Nanobody design against a DUF1905 domain-containing protein

Target, a DUF1905 domain-containing protein: MAGTRFEFEAELWRWEARTDSWVFAALPEDVSDEIAELPLPPAGFGSVKVEVTLGAQRWSTSVFPDAQRKTFVVPIKAAVRRAEGVDVGDRVTIGVETLL

Starting nanobody, numbered sequentially along the chain: EVQLVESGGGLVQPGGSLTLSCAASGFTVSGKLMAWYRQAPGKKRELVAGIIEDEDPAYMDSVKGRFTISRDNAKNSVYLQMNSLRAEDTAVYYCATPAVEFGRRAFERDGSLLWGQGTLVTVSS

This is the structural model for those sequences.
Amino acid sequence: MAGTRFEFEAELWRWEARTDSWVFAALPEDVSDEIAELPLPPAGFGSVKVEVTLGAQRWSTSVFPDAQRKTFVVPIKAAVRRAEGVDVGDRVTIGVETLL
Amino acid sequence: EVQLVESGGGLVQPGGSLTLSCAASGFTVSGKLMAWYRQAPGKKRELVAGIIEDEDPAYMDSVKGRFTISRDNAKNSVYLQMNSLRAEDTAVYYCATPAVEFGRRAFERDGSLLWGQGTLVTVSS
């Protein structure tokens, strides 16, 4: 079983302007639409499980829908940001692979 | 039926403490982004605290050090421990999670957060 892999550039941003803990990247609209069209497992999932790559880092997480952006967003863990020397406002190349 | 039910609100004096509870049904909280929002009269709803499984909890600046969000997967619940309460913490508190069904139409239907009905916290002397 092969997942579908996407690669894109995105700017890192803070989930809510008044918090500094959570940092996300938004998937492009076309990537989000393709993921939304995939035949994913039904019921019981609140999000799409993915494997993410950023620089030398590779980890599993989920993408979440953001109604305001009308795209999925992906959390970029603090440990990943520290290891890669990236922060809010940086543009980064992100790989996302669906796990089904 | 997917549902979030908040409880634990009430009247408390400044400097006091309350624990808010959010019980989820119809889905599991494990691995989900779960958050508490609040809305004071005449104000926009604002993020108070959030938790996701493998990340440090997020807090708004004014509550950091006073509030603690936690998750109990066995009880399928999320909590907000509120200490050192101030008058400005008076608000209706809502538990929330991204509502998700996939697909472009799911974005349009589920693009907003799933909310509970809220629990009122009043901090007054």

All structures here are predicted, and the binding outcomes are computed from them rather than measured.

The first candidate is E101P+A106P, and its predicted binding strength grows over that of the starting design. Neither Glu101 nor Ala106, both in the binder's CDR3, has a steady contact, whereas Pro106 rests on target Ala36 and Pro101 grazes target Gly44. Proline restricts the backbone and may steady the loop, though neither substitution is tested alone. This becomes the template, the design on which further substitutions are made.

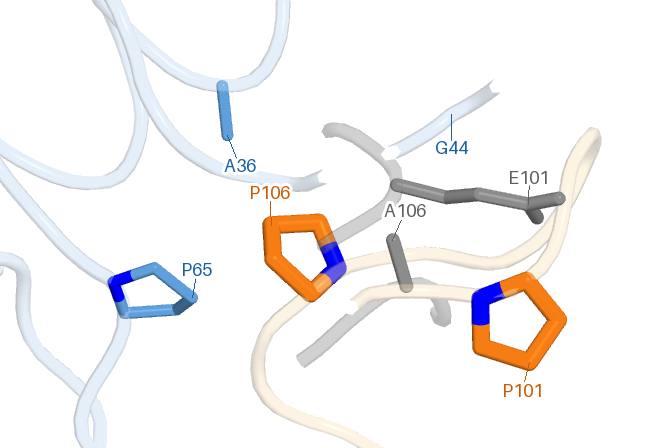
E101P+A106P near target Ala36, Gly44 and Pro65, with old side chains gray, new ones orange and target residues blue. These views use one predicted model apiece and draw its polar contacts as dashes; some don't hold up in repeat predictions, and the text doesn't count them.

The A58Y+F107V variant's predicted binding falls far below the template's. In the template, binder Ala58 lies against target Trp22, and binder Phe107 nestles among target Ser32, Pro65, Lys70, Thr71 and Phe72. The variant cannot be placed reliably on the target, so crowding at 58 and lost packing at 107 are only possible explanations. The template stays.

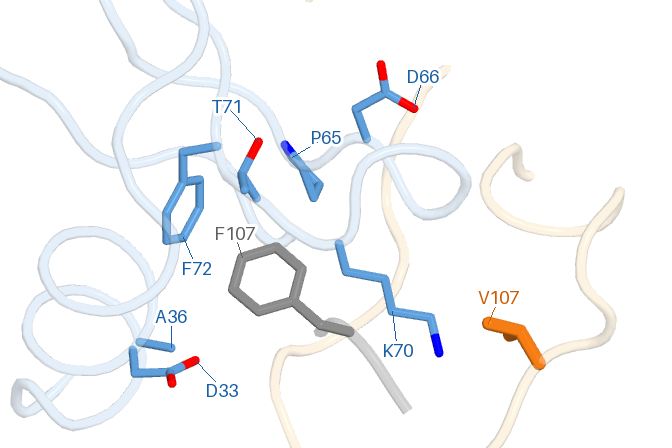
F107V, overlaid on the template's pose, with target Ala36, Pro65, Lys70, Thr71 and Phe72.

Relative to the template, A58V makes the modelled interaction neither stronger nor weaker. Valine at this CDR2 position keeps the contact with target Trp22 and reaches Trp15 and Ser21, while binder Asp61 loses a backbone hydrogen bond to target Arg18. A small branched side chain seems to fit, but it is not kept.

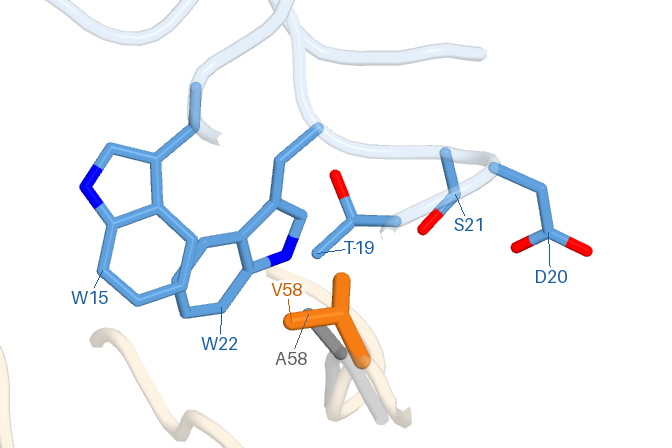
A58V beside target Trp15, Ser21 and Trp22.

For P101R+F102R, computed binding strength holds about level. Binder Phe102 gives up its packing against target Pro42 and Ala43, and neither arginine finds a lasting partner. This stretch of CDR3 appears tolerant, perhaps because long, charged side chains can face solvent. The template is unchanged.

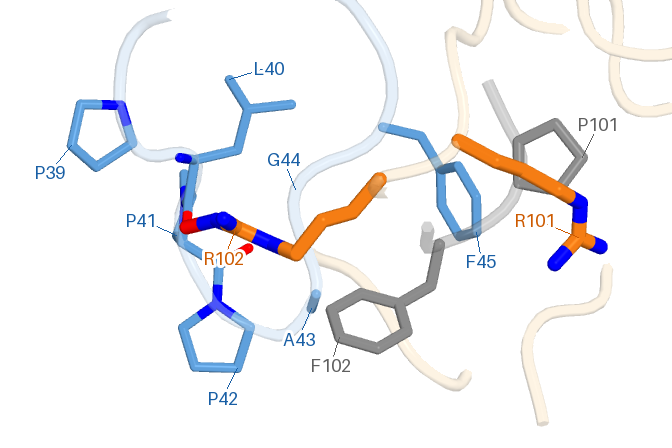
P101R+F102R along the target segment from Pro39 to Phe45.

The G26S+F107I variant's predicted binding parallels the template's. Binder Ser26, like the glycine, only brushes target Phe45. Ile107 trades the ring's broad packing for light contact with target Ala67 and Lys70, while binder Arg105 gains a salt bridge to target Asp33 that may compensate. Neither substitution is carried forward.

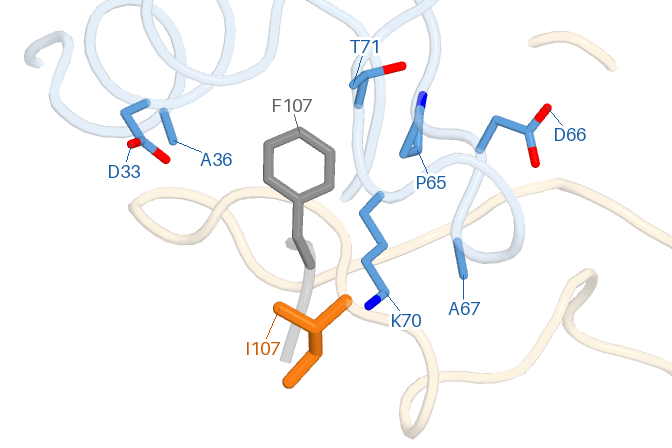
F107I among target Asp33, Pro65, Ala67, Lys70 and Thr71.

F27H leaves the modelled interaction about as strong as the template's. Histidine in CDR1 preserves the packing on target Phe45 and adds Gly44, suggesting that a more polar ring serves equally well here. The template keeps Phe27.

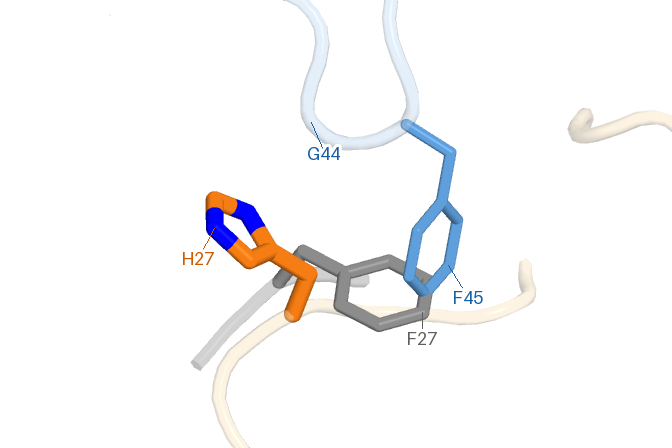
F27H next to target Gly44 and Phe45.

With K32Q+P98L, predicted binding strength rises. Binder Lys32 leans on target Phe45, whereas Gln32 hydrogen-bonds to target Ser47. Replacing binder Pro98 with leucine exchanges contact with target Pro65 for Trp15 and Phe64, aromatic partners suited to a nonpolar side chain. Binder Tyr37 also gains a hydrogen bond to target Trp15, and binder Val100 pairs its backbone with that of target Phe45. The credit cannot be divided, and both substitutions enter the template.

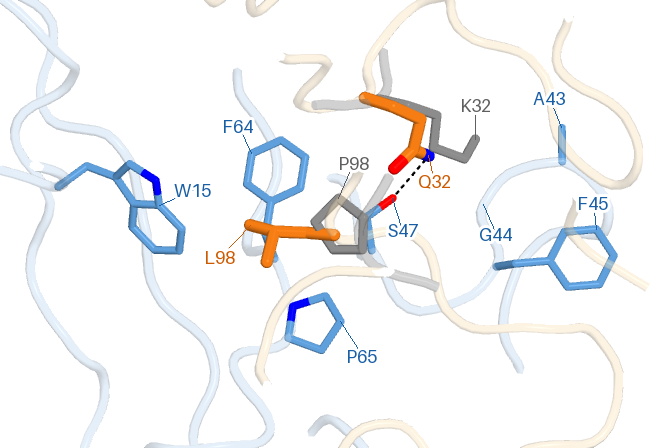
K32Q+P98L with target Trp15, Phe45, Ser47, Phe64 and Pro65.

In computed binding, G26I+Q32F underperforms the template. Binder position 26 still just skims target Phe45. Phe32 packs against that ring but cannot hydrogen-bond to target Ser47, and the binder's Tyr37 bond to Trp15, Val100 backbone bond and Leu98 contact with Phe64 disappear. The added bulk may unsettle its neighbors, and the pair is dropped.

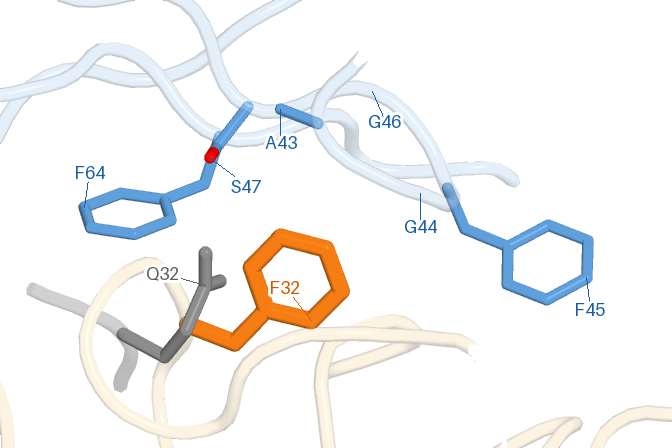
Q32F near target Phe45, Gly46, Ser47 and Phe64.

Relative to the template, G31D+A58L weakens the predicted interaction. Binder Asp31 forms a salt bridge with target Lys49 where glycine has only faint contacts, and binder Leu58 spreads from target Ser21 onto Asp20 and Trp22. In CDR3, however, Pro106 leaves target Pro65 and Ser112 loses its hydrogen bond to the backbone of target Gln68. The local gains may come at the expense of fit elsewhere, and the template stands.

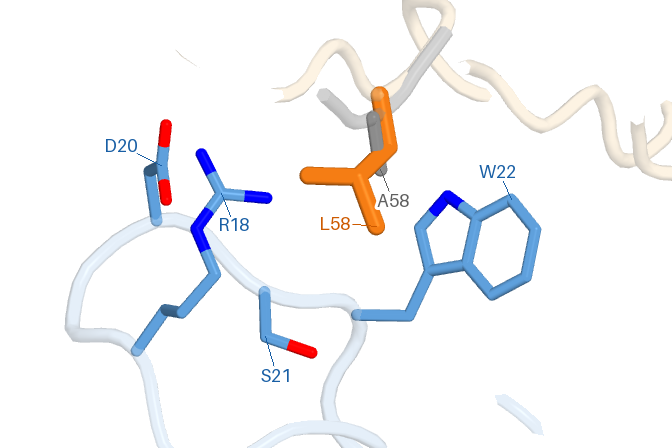
A58L beside target Arg18, Asp20, Ser21 and Trp22.

For Q32L+A58S, the expected strength of binding persists. Binder Leu32 replaces the hydrogen bond to target Ser47 with packing on Gly46 and Ser47, so that bond seems replaceable. Binder Ser58 stays on target Ser21 and hydrogen-bonds to the backbone of Asp20, while binder Val100 moves its backbone bond to target Gly46. The template retains Gln32 and Ala58.

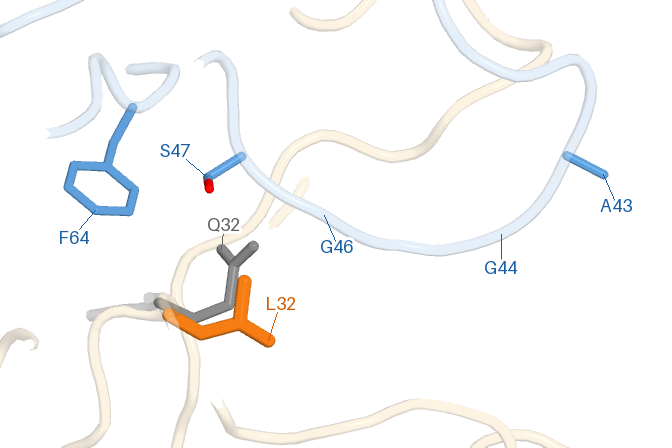
Q32L near target Gly46, Ser47 and Phe64.

The I51V+F107Y variant's modelled binding trails the template's. Either residue at binder position 51 scarcely reaches target Trp22. Tyr107 hydrogen-bonds to target Asp33 but loses phenylalanine's packing on Pro65 and Phe72 and its backbone bond to Lys70. The hydroxyl may draw the ring off its nonpolar seat, although I51V could contribute. Both are set aside.

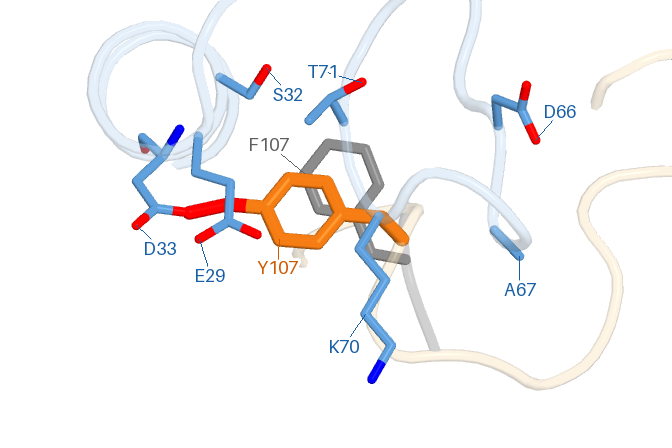
F107Y among target Ser32, Asp33, Lys70 and Thr71.

Compared with the template, L33Y+V100Y makes the computed interaction weaker. Binder Tyr33 keeps target Trp22 and exchanges Phe24 for Trp15 and Phe64. Tyr100 makes only glancing contacts, where valine packs on target Gly46 and Pro65 and bonds to the Phe45 backbone. Binder Gln32 and Tyr37 also lose their hydrogen bonds, suggesting that the larger rings prevent close seating. Neither is kept.

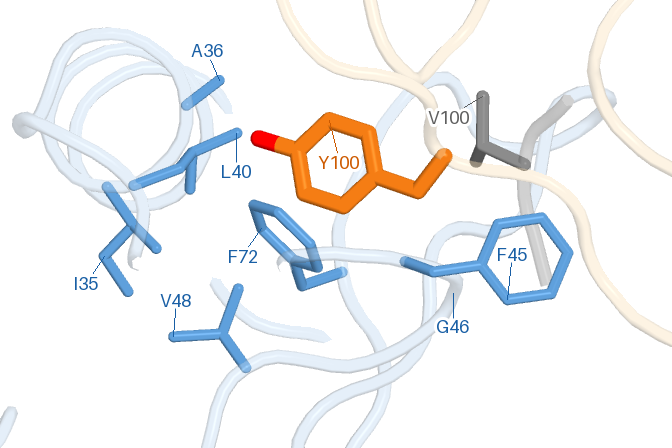
V100Y with target Phe45, Gly46, Val48 and Phe72.

For G26D, predicted binding strength grows. Binder Gly26 lightly touches target Phe45, and Asp26 has no steady contact at all. Elsewhere, binder Ile52 gains packing on target Phe24, and binder Val100 takes over from Phe102 against target Phe45. Direct contacts do not explain the gain, which may reflect an effect on CDR1's shape. Asp26 joins the template.

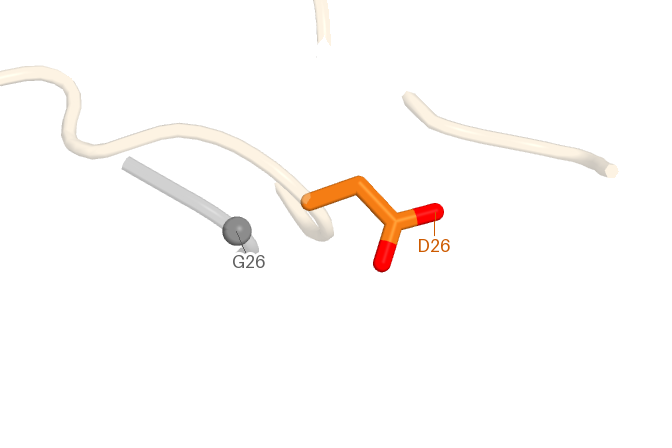
G26D, with no target residue close enough to be drawn.

The A58N variant is predicted to bind less well than the template. Asparagine adds target Trp22 to alanine's contact with Ser21, but binder Tyr37 loses packing on target Glu16, and binder Phe102 on target Pro42 and Gly44. Together with the other substitutions at 58, this suggests a size limit near valine. Ala58 stays.

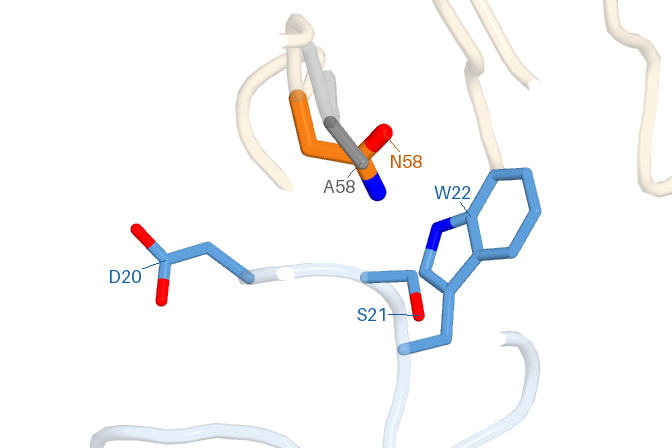
A58N beside target Asp20, Ser21 and Trp22.

Relative to the template, A99R+R109K makes the modelled interaction far weaker. Binder Arg99 reaches target Phe45 where alanine has no steady contact, and Lys109 loses arginine's slight touch on target Ala67. The binder's hydrogen bonds to target Ser47 and Trp15 vanish, as does binder Leu33's packing on target Phe24. A long, charged residue between Leu98 and Val100 plausibly disturbs the fit, though it is not tested alone. The pair is discarded.

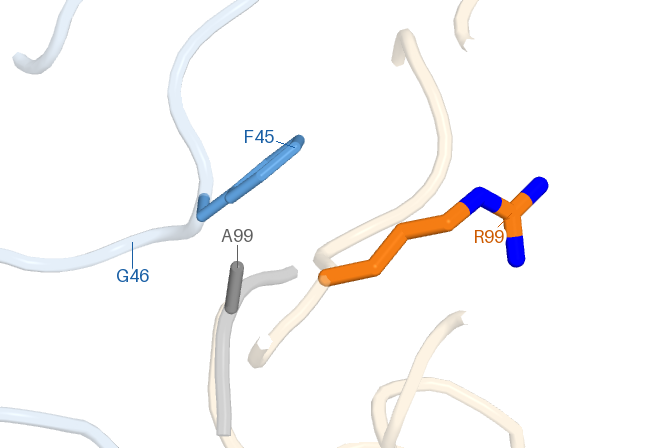
A99R next to target Phe45 and Gly46.

For L33G+F102D, computed binding strength shrinks sharply. Binder Gly33 has no side chain to cover target Trp22 and Phe24, and Asp102 merely grazes the target loop where phenylalanine packs on Pro42 and Gly44. The pose shifts, and binder Gln32 and Tyr37 lose their hydrogen bonds. Since an earlier template tolerates arginine at 102, losing Leu33 may matter more, although aspartate could carry its own cost. Neither substitution is adopted.

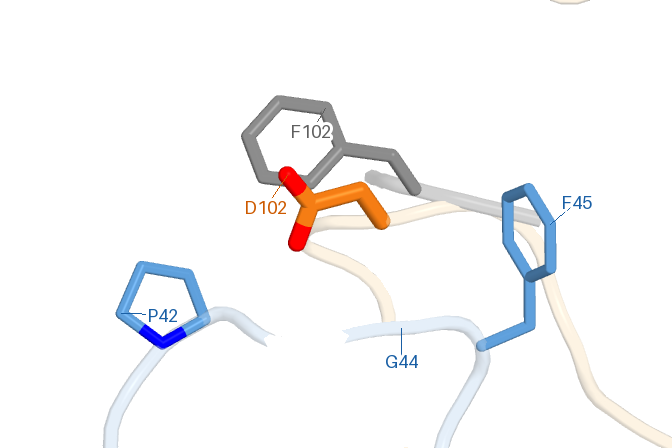
F102D near target Pro42, Gly44 and Phe45.

The best design overall is G26D+K32Q+P98L+E101P+A106P. It is predicted to bind far better than the start, with moderate confidence in the modelled interface.

Final sequence: EVQLVESGGGLVQPGGSLTLSCAASDFTVSGQLMAWYRQAPGKKRELVAGIIEDEDPAYMDSVKGRFTISRDNAKNSVYLQMNSLRAEDTAVYYCATLAVPFGRRPFERDGSLLWGQGTLVTVSS

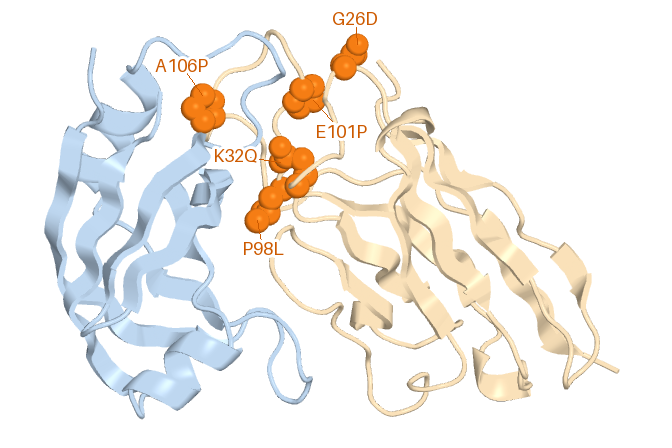
The whole final complex, with the target pale blue, the binder pale orange and side chains that differ from the start as orange spheres.

The predictions favor a binder that covers this target's aromatic surface with medium-sized nonpolar side chains: Leu33 on target Trp22 and Phe24, Ile52 on those rings and Phe64, Leu98 on target Trp15 and Phe64, and Val100 on target Phe45 and Pro65. Binder Phe107 suits the patch around target Pro65 and Phe72, though isoleucine is tolerated in one pairing. Polar contacts accompany this packing, from binder Tyr37 to target Trp15 and Glu16, from the Val100 backbone to target Phe45, and from binder Gln32 to target Ser47, where leucine packing also appears acceptable. Binder Glu53 and Lys64 form salt bridges with target Lys49 and Asp20, respectively, but are not varied.

The predictions also favor the binder's proline pair at 101 and 106, aspartate at 26 and a small residue at 58. They disfavor asparagine at 58 and, on the less certain evidence of paired substitutions, leucine or tyrosine there, aromatic rings at 32, 33 or 100, arginine at 99, glycine at 33 with aspartate at 102, and valine or tyrosine at 107. A new local contact tends not to improve predicted binding when it displaces the packing and hydrogen bonds already in place.